Client: The target is the transcriptional repressor NrdR from Geobacter sulfurreducens.

Target sequence: MKCPFCGQLDSKVVDSRPDKGGAAIRRRRECESCGKRFTTHERIEEVLPLVLKKDGRREPFDRLKLIAGIQKACEKRQVSRETIERLVDRLEARLPELGEKEVPSTTIGEWVMTELHDIDEVAYVRFASVYRSFKDVNEFMSELQDLLKK

Starting nanobody sequence: EVQLVESGGGLVQPGGSLRLSCAASGFLLKSIYAIGWVRRAPGKGEELVARIGTLSGRTSYADSVKGRFTISADISKNTAYLQMNSLRVEDTAVYYCARLRPPGSSGGFYPDYWGQGTLVTVSS

Consultant: The structures, and every verdict on whether a replacement strengthens, weakens or preserves binding, come from computation rather than measurement.

Client: Numbering each chain sequentially, what happens with K30Y in the binder's CDR1 plus P103F and F109T in CDR3?

Consultant: Predicted binding is weaker, so the starting design remains the reference. There, binder K30 lies against target R94, binder P103 against target H117 and Y124, and binder F109 against target T114 and H117. The new design has no reliable pose, and the three effects cannot be separated.

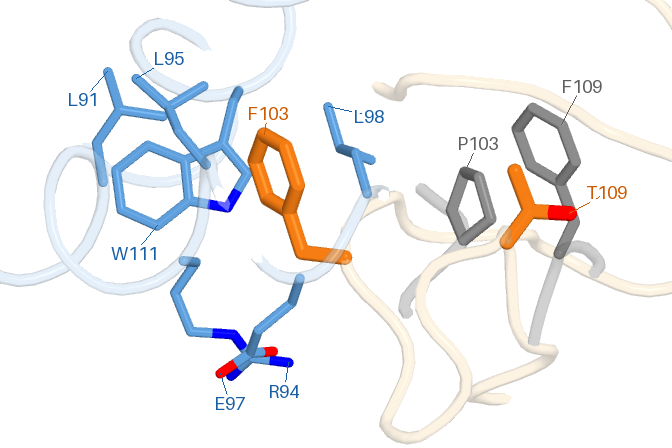
P103F and F109T near target L91, R94, L95, E97, L98 and W111, with the old binder overlaid on the new pose, old side chains gray, new ones orange and target residues blue. Dashes in these pictures mark polar contacts in a single prediction; the text counts only contacts that most of the models share.

Client: What about S56N in CDR2?

Consultant: This also weakens predicted binding and is dropped. Binder S56 rests on target R90 and hydrogen-bonds to target E115. The larger asparagine may not fit that polar spot, though its placement is too uncertain to tell.

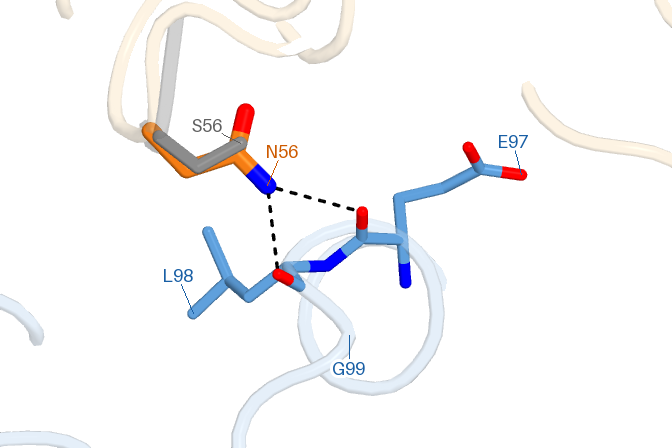
S56N with target E97, L98 and G99, the old binder overlaid on the new pose.

Client: And R58G in CDR2 with G104P and S105T in CDR3?

Consultant: The combination is predicted to bind more weakly, so the reference stands. Binder R58 forms a salt bridge with target E115 and touches D118 and I119, although it sits near the target's like-charged R90. Binder G104 grazes target Y124 and E143, and binder S105 rests on E143. No dependable pose emerges, and no single replacement can be blamed.

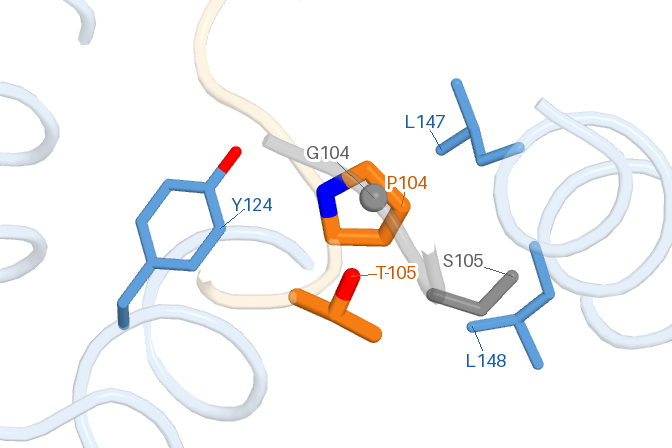
G104P and S105T with target Y124, L147 and L148, the old binder overlaid on the new pose.

Client: How does R51N in CDR2 fare alongside G104H and F109R?

Consultant: Predicted binding is weaker, and none is kept. The design gives up binder R51, which pairs with target D118, and the ring covering target T114 and H117. Either loss could matter, but the new contacts cannot be modelled with confidence.

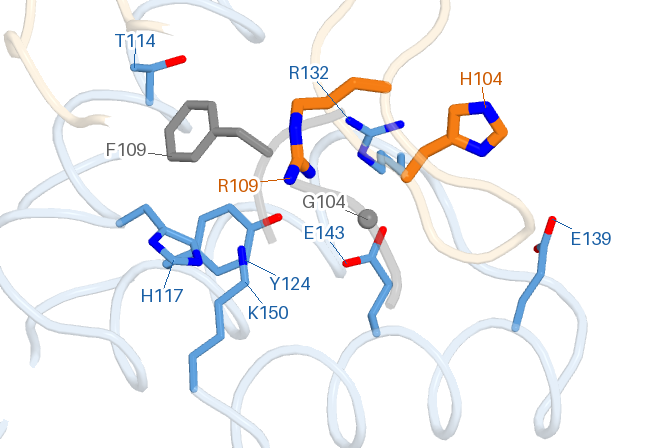
G104H and F109R with target T114, H117, Y124, R132, E139, E143 and K150.

Client: What does P103R do alone?

Consultant: It makes predicted binding far stronger, and this design becomes the reference. The binder's arginine keeps the backbone hydrogen bond to target Y124 but loses proline's packing against target H117 and Y124. Those contacts do not explain the gain. Possibly, removing proline's backbone restriction lets CDR3 settle more favorably.

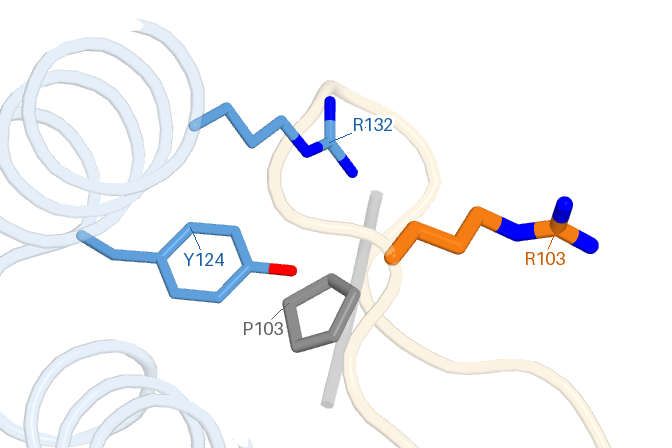
P103R with target Y124 and R132, the old binder overlaid on the new pose.

Client: With P103R carried forward, what about L55N in CDR2?

Consultant: Predicted binding is far weaker, so leucine stays. Binder L55 nestles among target R90, L91, R94, W111 and E115, where a leucine, an aromatic ring and the carbon stems of charged residues offer a nonpolar surface. A polar amide probably suits that patch poorly, and the design has no trustworthy pose.

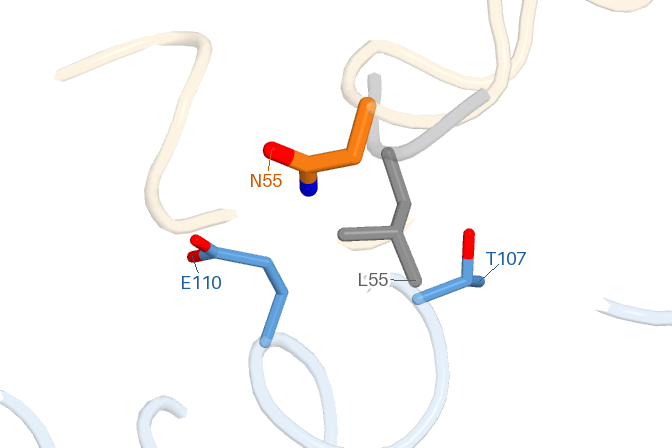
L55N with target T107 and E110, the old binder overlaid on the new pose.

Client: And K30L, G104V and S105T together?

Consultant: They give far weaker predicted binding and are set aside. In the reference, binder K30 lies against target R94 and E97, while binder G104 makes a backbone hydrogen bond to target Y124, which binder S105 only brushes. Without a reliable new pose, the cause remains open.

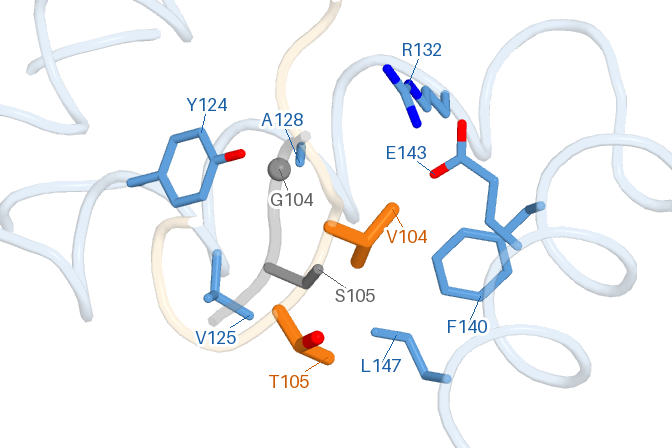
G104V and S105T with target Y124, V125, A128, R132, F140, E143 and L147.

Client: What comes of G53T in CDR2?

Consultant: Predicted binding is about the same, and the reference keeps glycine. Binder G53 has no steady partner, whereas threonine reaches target T114. Nearby, binder S56 trades packing on target R90 for a hydrogen bond, and binder R51 loses its hydrogen bond to target H117. These and other shifts may cancel out.

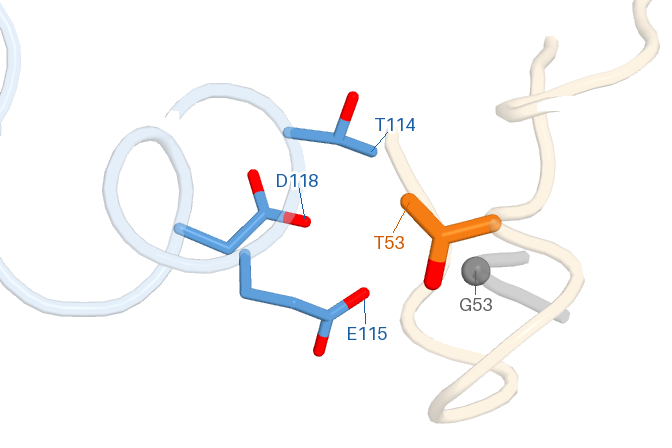
G53T with target T114, E115 and D118.

Client: How about K30W and S31W in CDR1, with R58L?

Consultant: That design is predicted to bind far more weakly and is not kept. Binder W31 spreads over target R94, E97, L98 and W111, where serine made only glancing contact. However, binder W30 loses lysine's hold on target R94 and E97, and binder L58 keeps target D118 but loses I119. Binder Y33 also stops packing against target T107, W111 and T114. The added bulk may displace contacts worth more than those it creates.

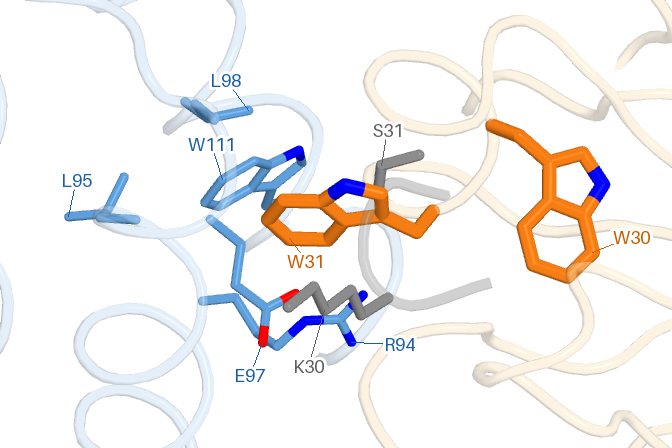
S31W and K30W with target R94, L95, E97, L98 and W111.

Client: What does G104V do by itself?

Consultant: Predicted binding is weaker, so the reference holds. Valine gains contact with target R132, but glycine's backbone hydrogen bond to target Y124 disappears, as does the packing of binder L55 on target W111. A side chain branching so close to the backbone may favor a less suitable loop shape.

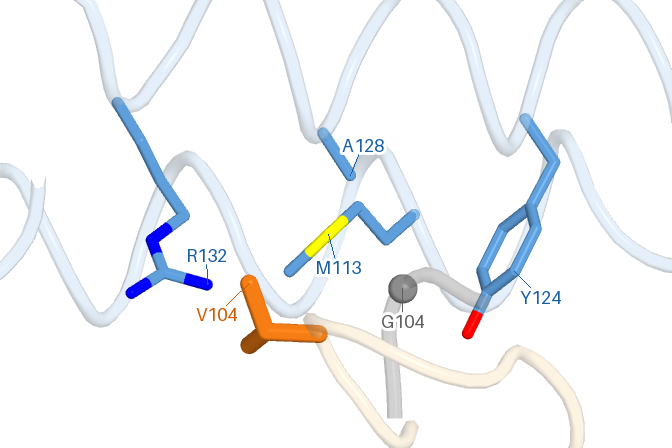
G104V with target M113, Y124, A128 and R132.

Client: And T54Q in CDR2?

Consultant: It leaves predicted binding essentially unchanged and is not adopted. Both residues hydrogen-bond to target R94 through their backbone, which may explain why the side chain matters little. Among other shifts, binder K30 gains a salt bridge to target E97 and loses packing on R94.

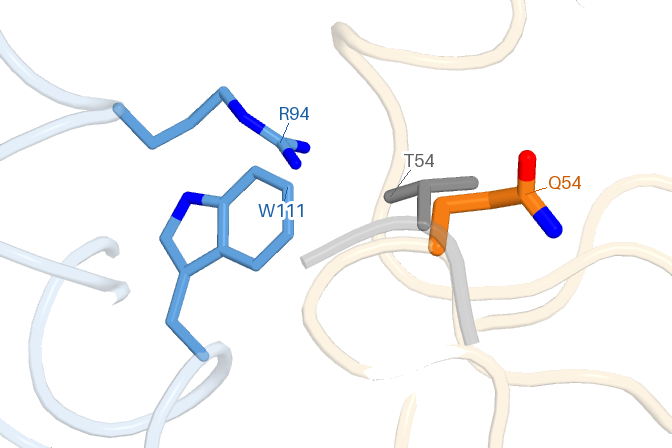
T54Q with target R94 and W111.

Client: What happens with R51N alone?

Consultant: Far weaker binding is predicted, so arginine stays. Binder R51 makes a salt bridge with target D118 and a hydrogen bond to target H117. Asparagine is shorter and uncharged, so it probably cannot replace that pairing, though no convincing pose is available to check.

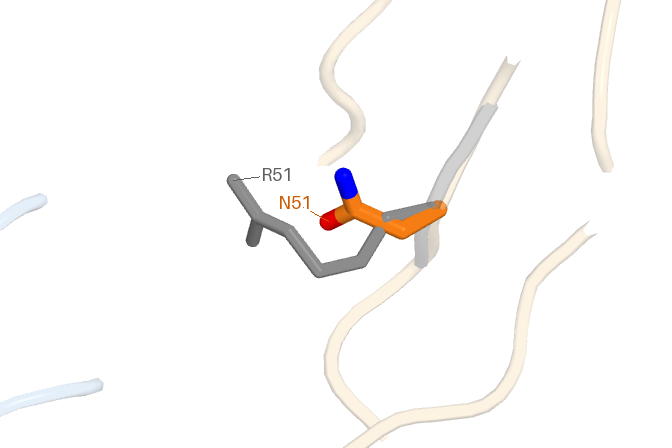
R51N, the old binder overlaid on the new pose, with no target residue close enough to draw.

Client: What about R58G with G104P and G107I in CDR3?

Consultant: Predicted binding is stronger, and all three enter the reference. Binder I107 settles against target E121 and V125, where glycine had no steady contact. Binder P104 gives up the backbone hydrogen bond to target Y124 and lightly touches target M113, A128 and R132. Binder G58 sheds most of arginine's packing but also removes a positive charge near target R90. Elsewhere, binder K30 pairs with target E97, and binder P102 reaches Y124.

R58G and G104P also appear in an earlier design with weaker predicted binding, so the new nonpolar contact from isoleucine is a tempting explanation. That design carries S105T and lacks P103R, however, so the comparison isolates nothing.

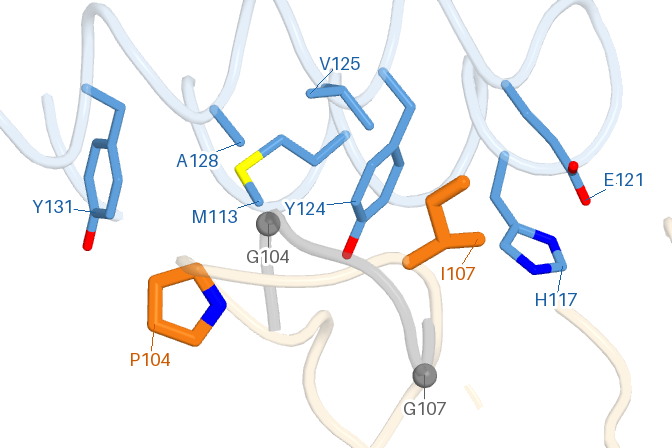
G104P and G107I with target M113, H117, E121, Y124, V125, A128 and Y131.

Client: On that reference, what does S106R in CDR3 do?

Consultant: Predicted binding hardly moves, and serine is retained. Either side chain only skims target Y124, which suggests that this position is too peripheral for extra length and charge to help.

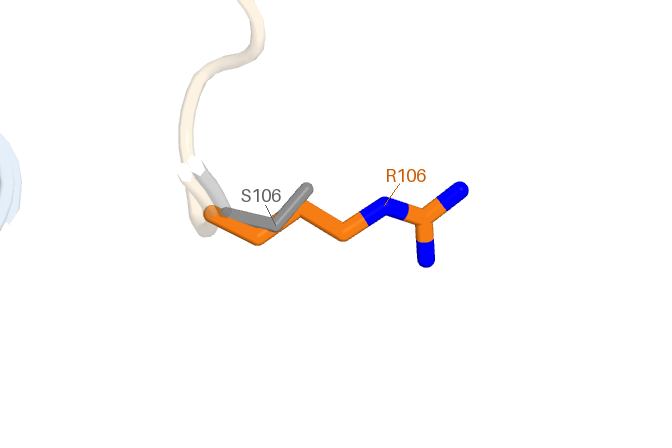
S106R, with no target residue close enough to draw.

Client: And K30S?

Consultant: Predicted binding stays level, and the reference keeps lysine. Serine preserves both the backbone hydrogen bond and the packing with target R94, while losing the salt bridge to target E97. That bridge therefore seems dispensable.

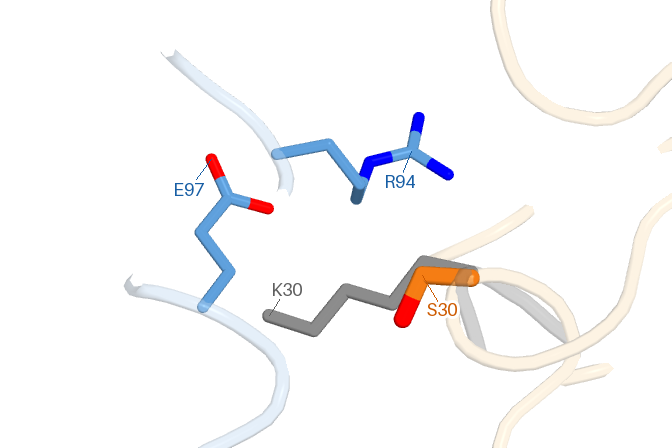
K30S with target R94 and E97.

Client: How does P102L in CDR3 fare?

Consultant: Its predicted binding is far weaker, so proline remains. Binder P102 sits against target E110, M113 and Y124. Leucine touches target M113, T114, H117 and Y124 and makes a backbone hydrogen bond to E110. Although other contacts also form, binder Y33 loses its hydrogen bond to target E110, and binder L55 comes away from target W111. Proline's compact, rigid ring may keep the wider interface aligned.

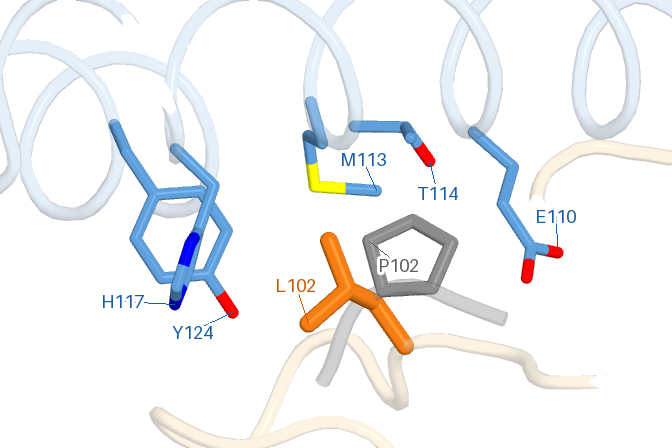
P102L with target E110, M113, T114, H117 and Y124.

Client: What does G53T do on the present reference?

Consultant: Here predicted binding is slightly stronger, and the replacement joins the reference. Threonine again meets target T114, where glycine has no steady contact, and binder K30 gains packing on target E97. This time no contact is lost elsewhere, which may be why the same replacement now brings a small benefit.

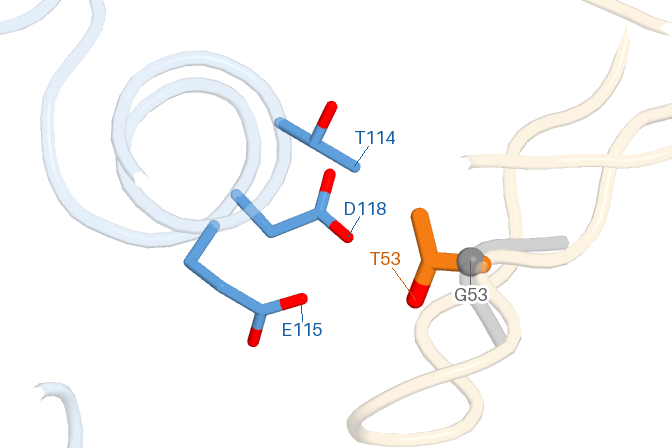
G53T with target T114, E115 and D118.

Client: What about P104M?

Consultant: Predicted binding is much the same, so proline stays. Methionine keeps the backbone hydrogen bond that binder P104 now makes to target R132 and adds packing on target M113. Binder I107 also reaches target E143 and L147, but these extra contacts bring no clear advantage.

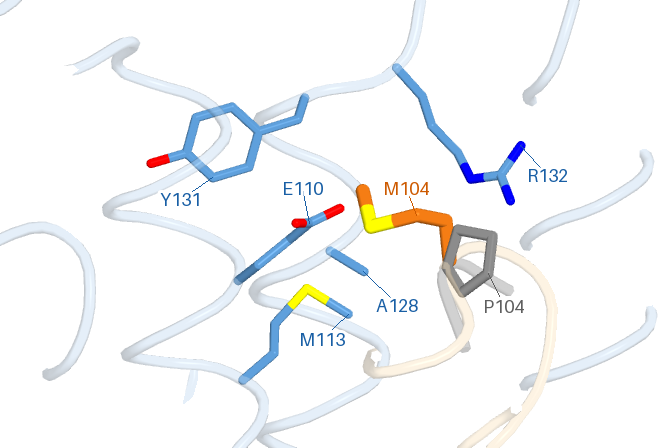
P104M with target E110, M113, A128, Y131 and R132, the old binder overlaid on the new pose.

Client: And K30H?

Consultant: There is no appreciable change in predicted binding, and the reference stands. Histidine retains the backbone hydrogen bond and packing with target R94, and offers target E97 a hydrogen bond in place of lysine's salt bridge and packing. As with serine, a full positive charge appears unnecessary.

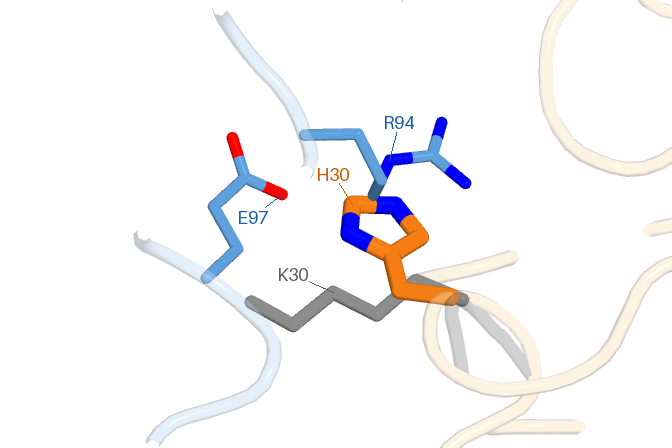
K30H with target R94 and E97.

Client: Which design ranks best overall?

Consultant: The one carrying G53T, R58G, P103R, G104P and G107I. Its predicted binding is far stronger than the starting design's, and its interface is modelled with confidence.

Its sequence: EVQLVESGGGLVQPGGSLRLSCAASGFLLKSIYAIGWVRRAPGKGEELVARITTLSGGTSYADSVKGRFTISADISKNTAYLQMNSLRVEDTAVYYCARLRPRPSSIGFYPDYWGQGTLVTVSS

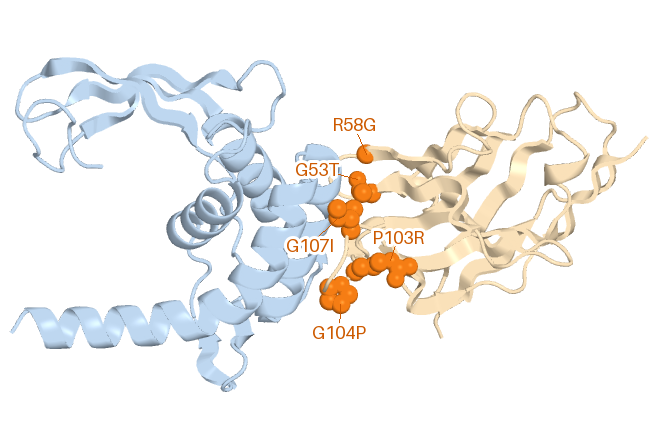
The whole final complex, with the target pale blue, the binder pale orange and side chains that differ from the start as orange spheres.

Client: What does this target want from a binder?

Consultant: The predictions favor nonpolar packing along the target's helices, supported by specific polar partners. Single replacements argue most clearly for a long, positive side chain at binder 51 facing target D118, a hydrophobic leucine at binder 55 beside target L91 and W111, and proline at binder 102 against target E110, M113 and Y124. They also favor the small serine at binder 56, arginine over proline at 103 and, slightly and depending on context, threonine at 53.

In the best model, binder Y33 and R101 both engage target E110, binder F109 covers target T114 and H117, and binder I107 lies on target E121 and V125. None of these is tested alone, and the support for I107 is shared with binder G58 and P104.

Binder positions 30, 54 and 104 hydrogen-bond through the backbone and allow some variety: serine or histidine at 30, glutamine at 54 and methionine at 104. The peripheral position 106 accepts arginine. The predictions disfavor asparagine at binder 51, 55 or 56, leucine at 102, valine at 104, and paired tryptophans in CDR1 combined with R58L. They favor adding a contact only where the central ones survive it.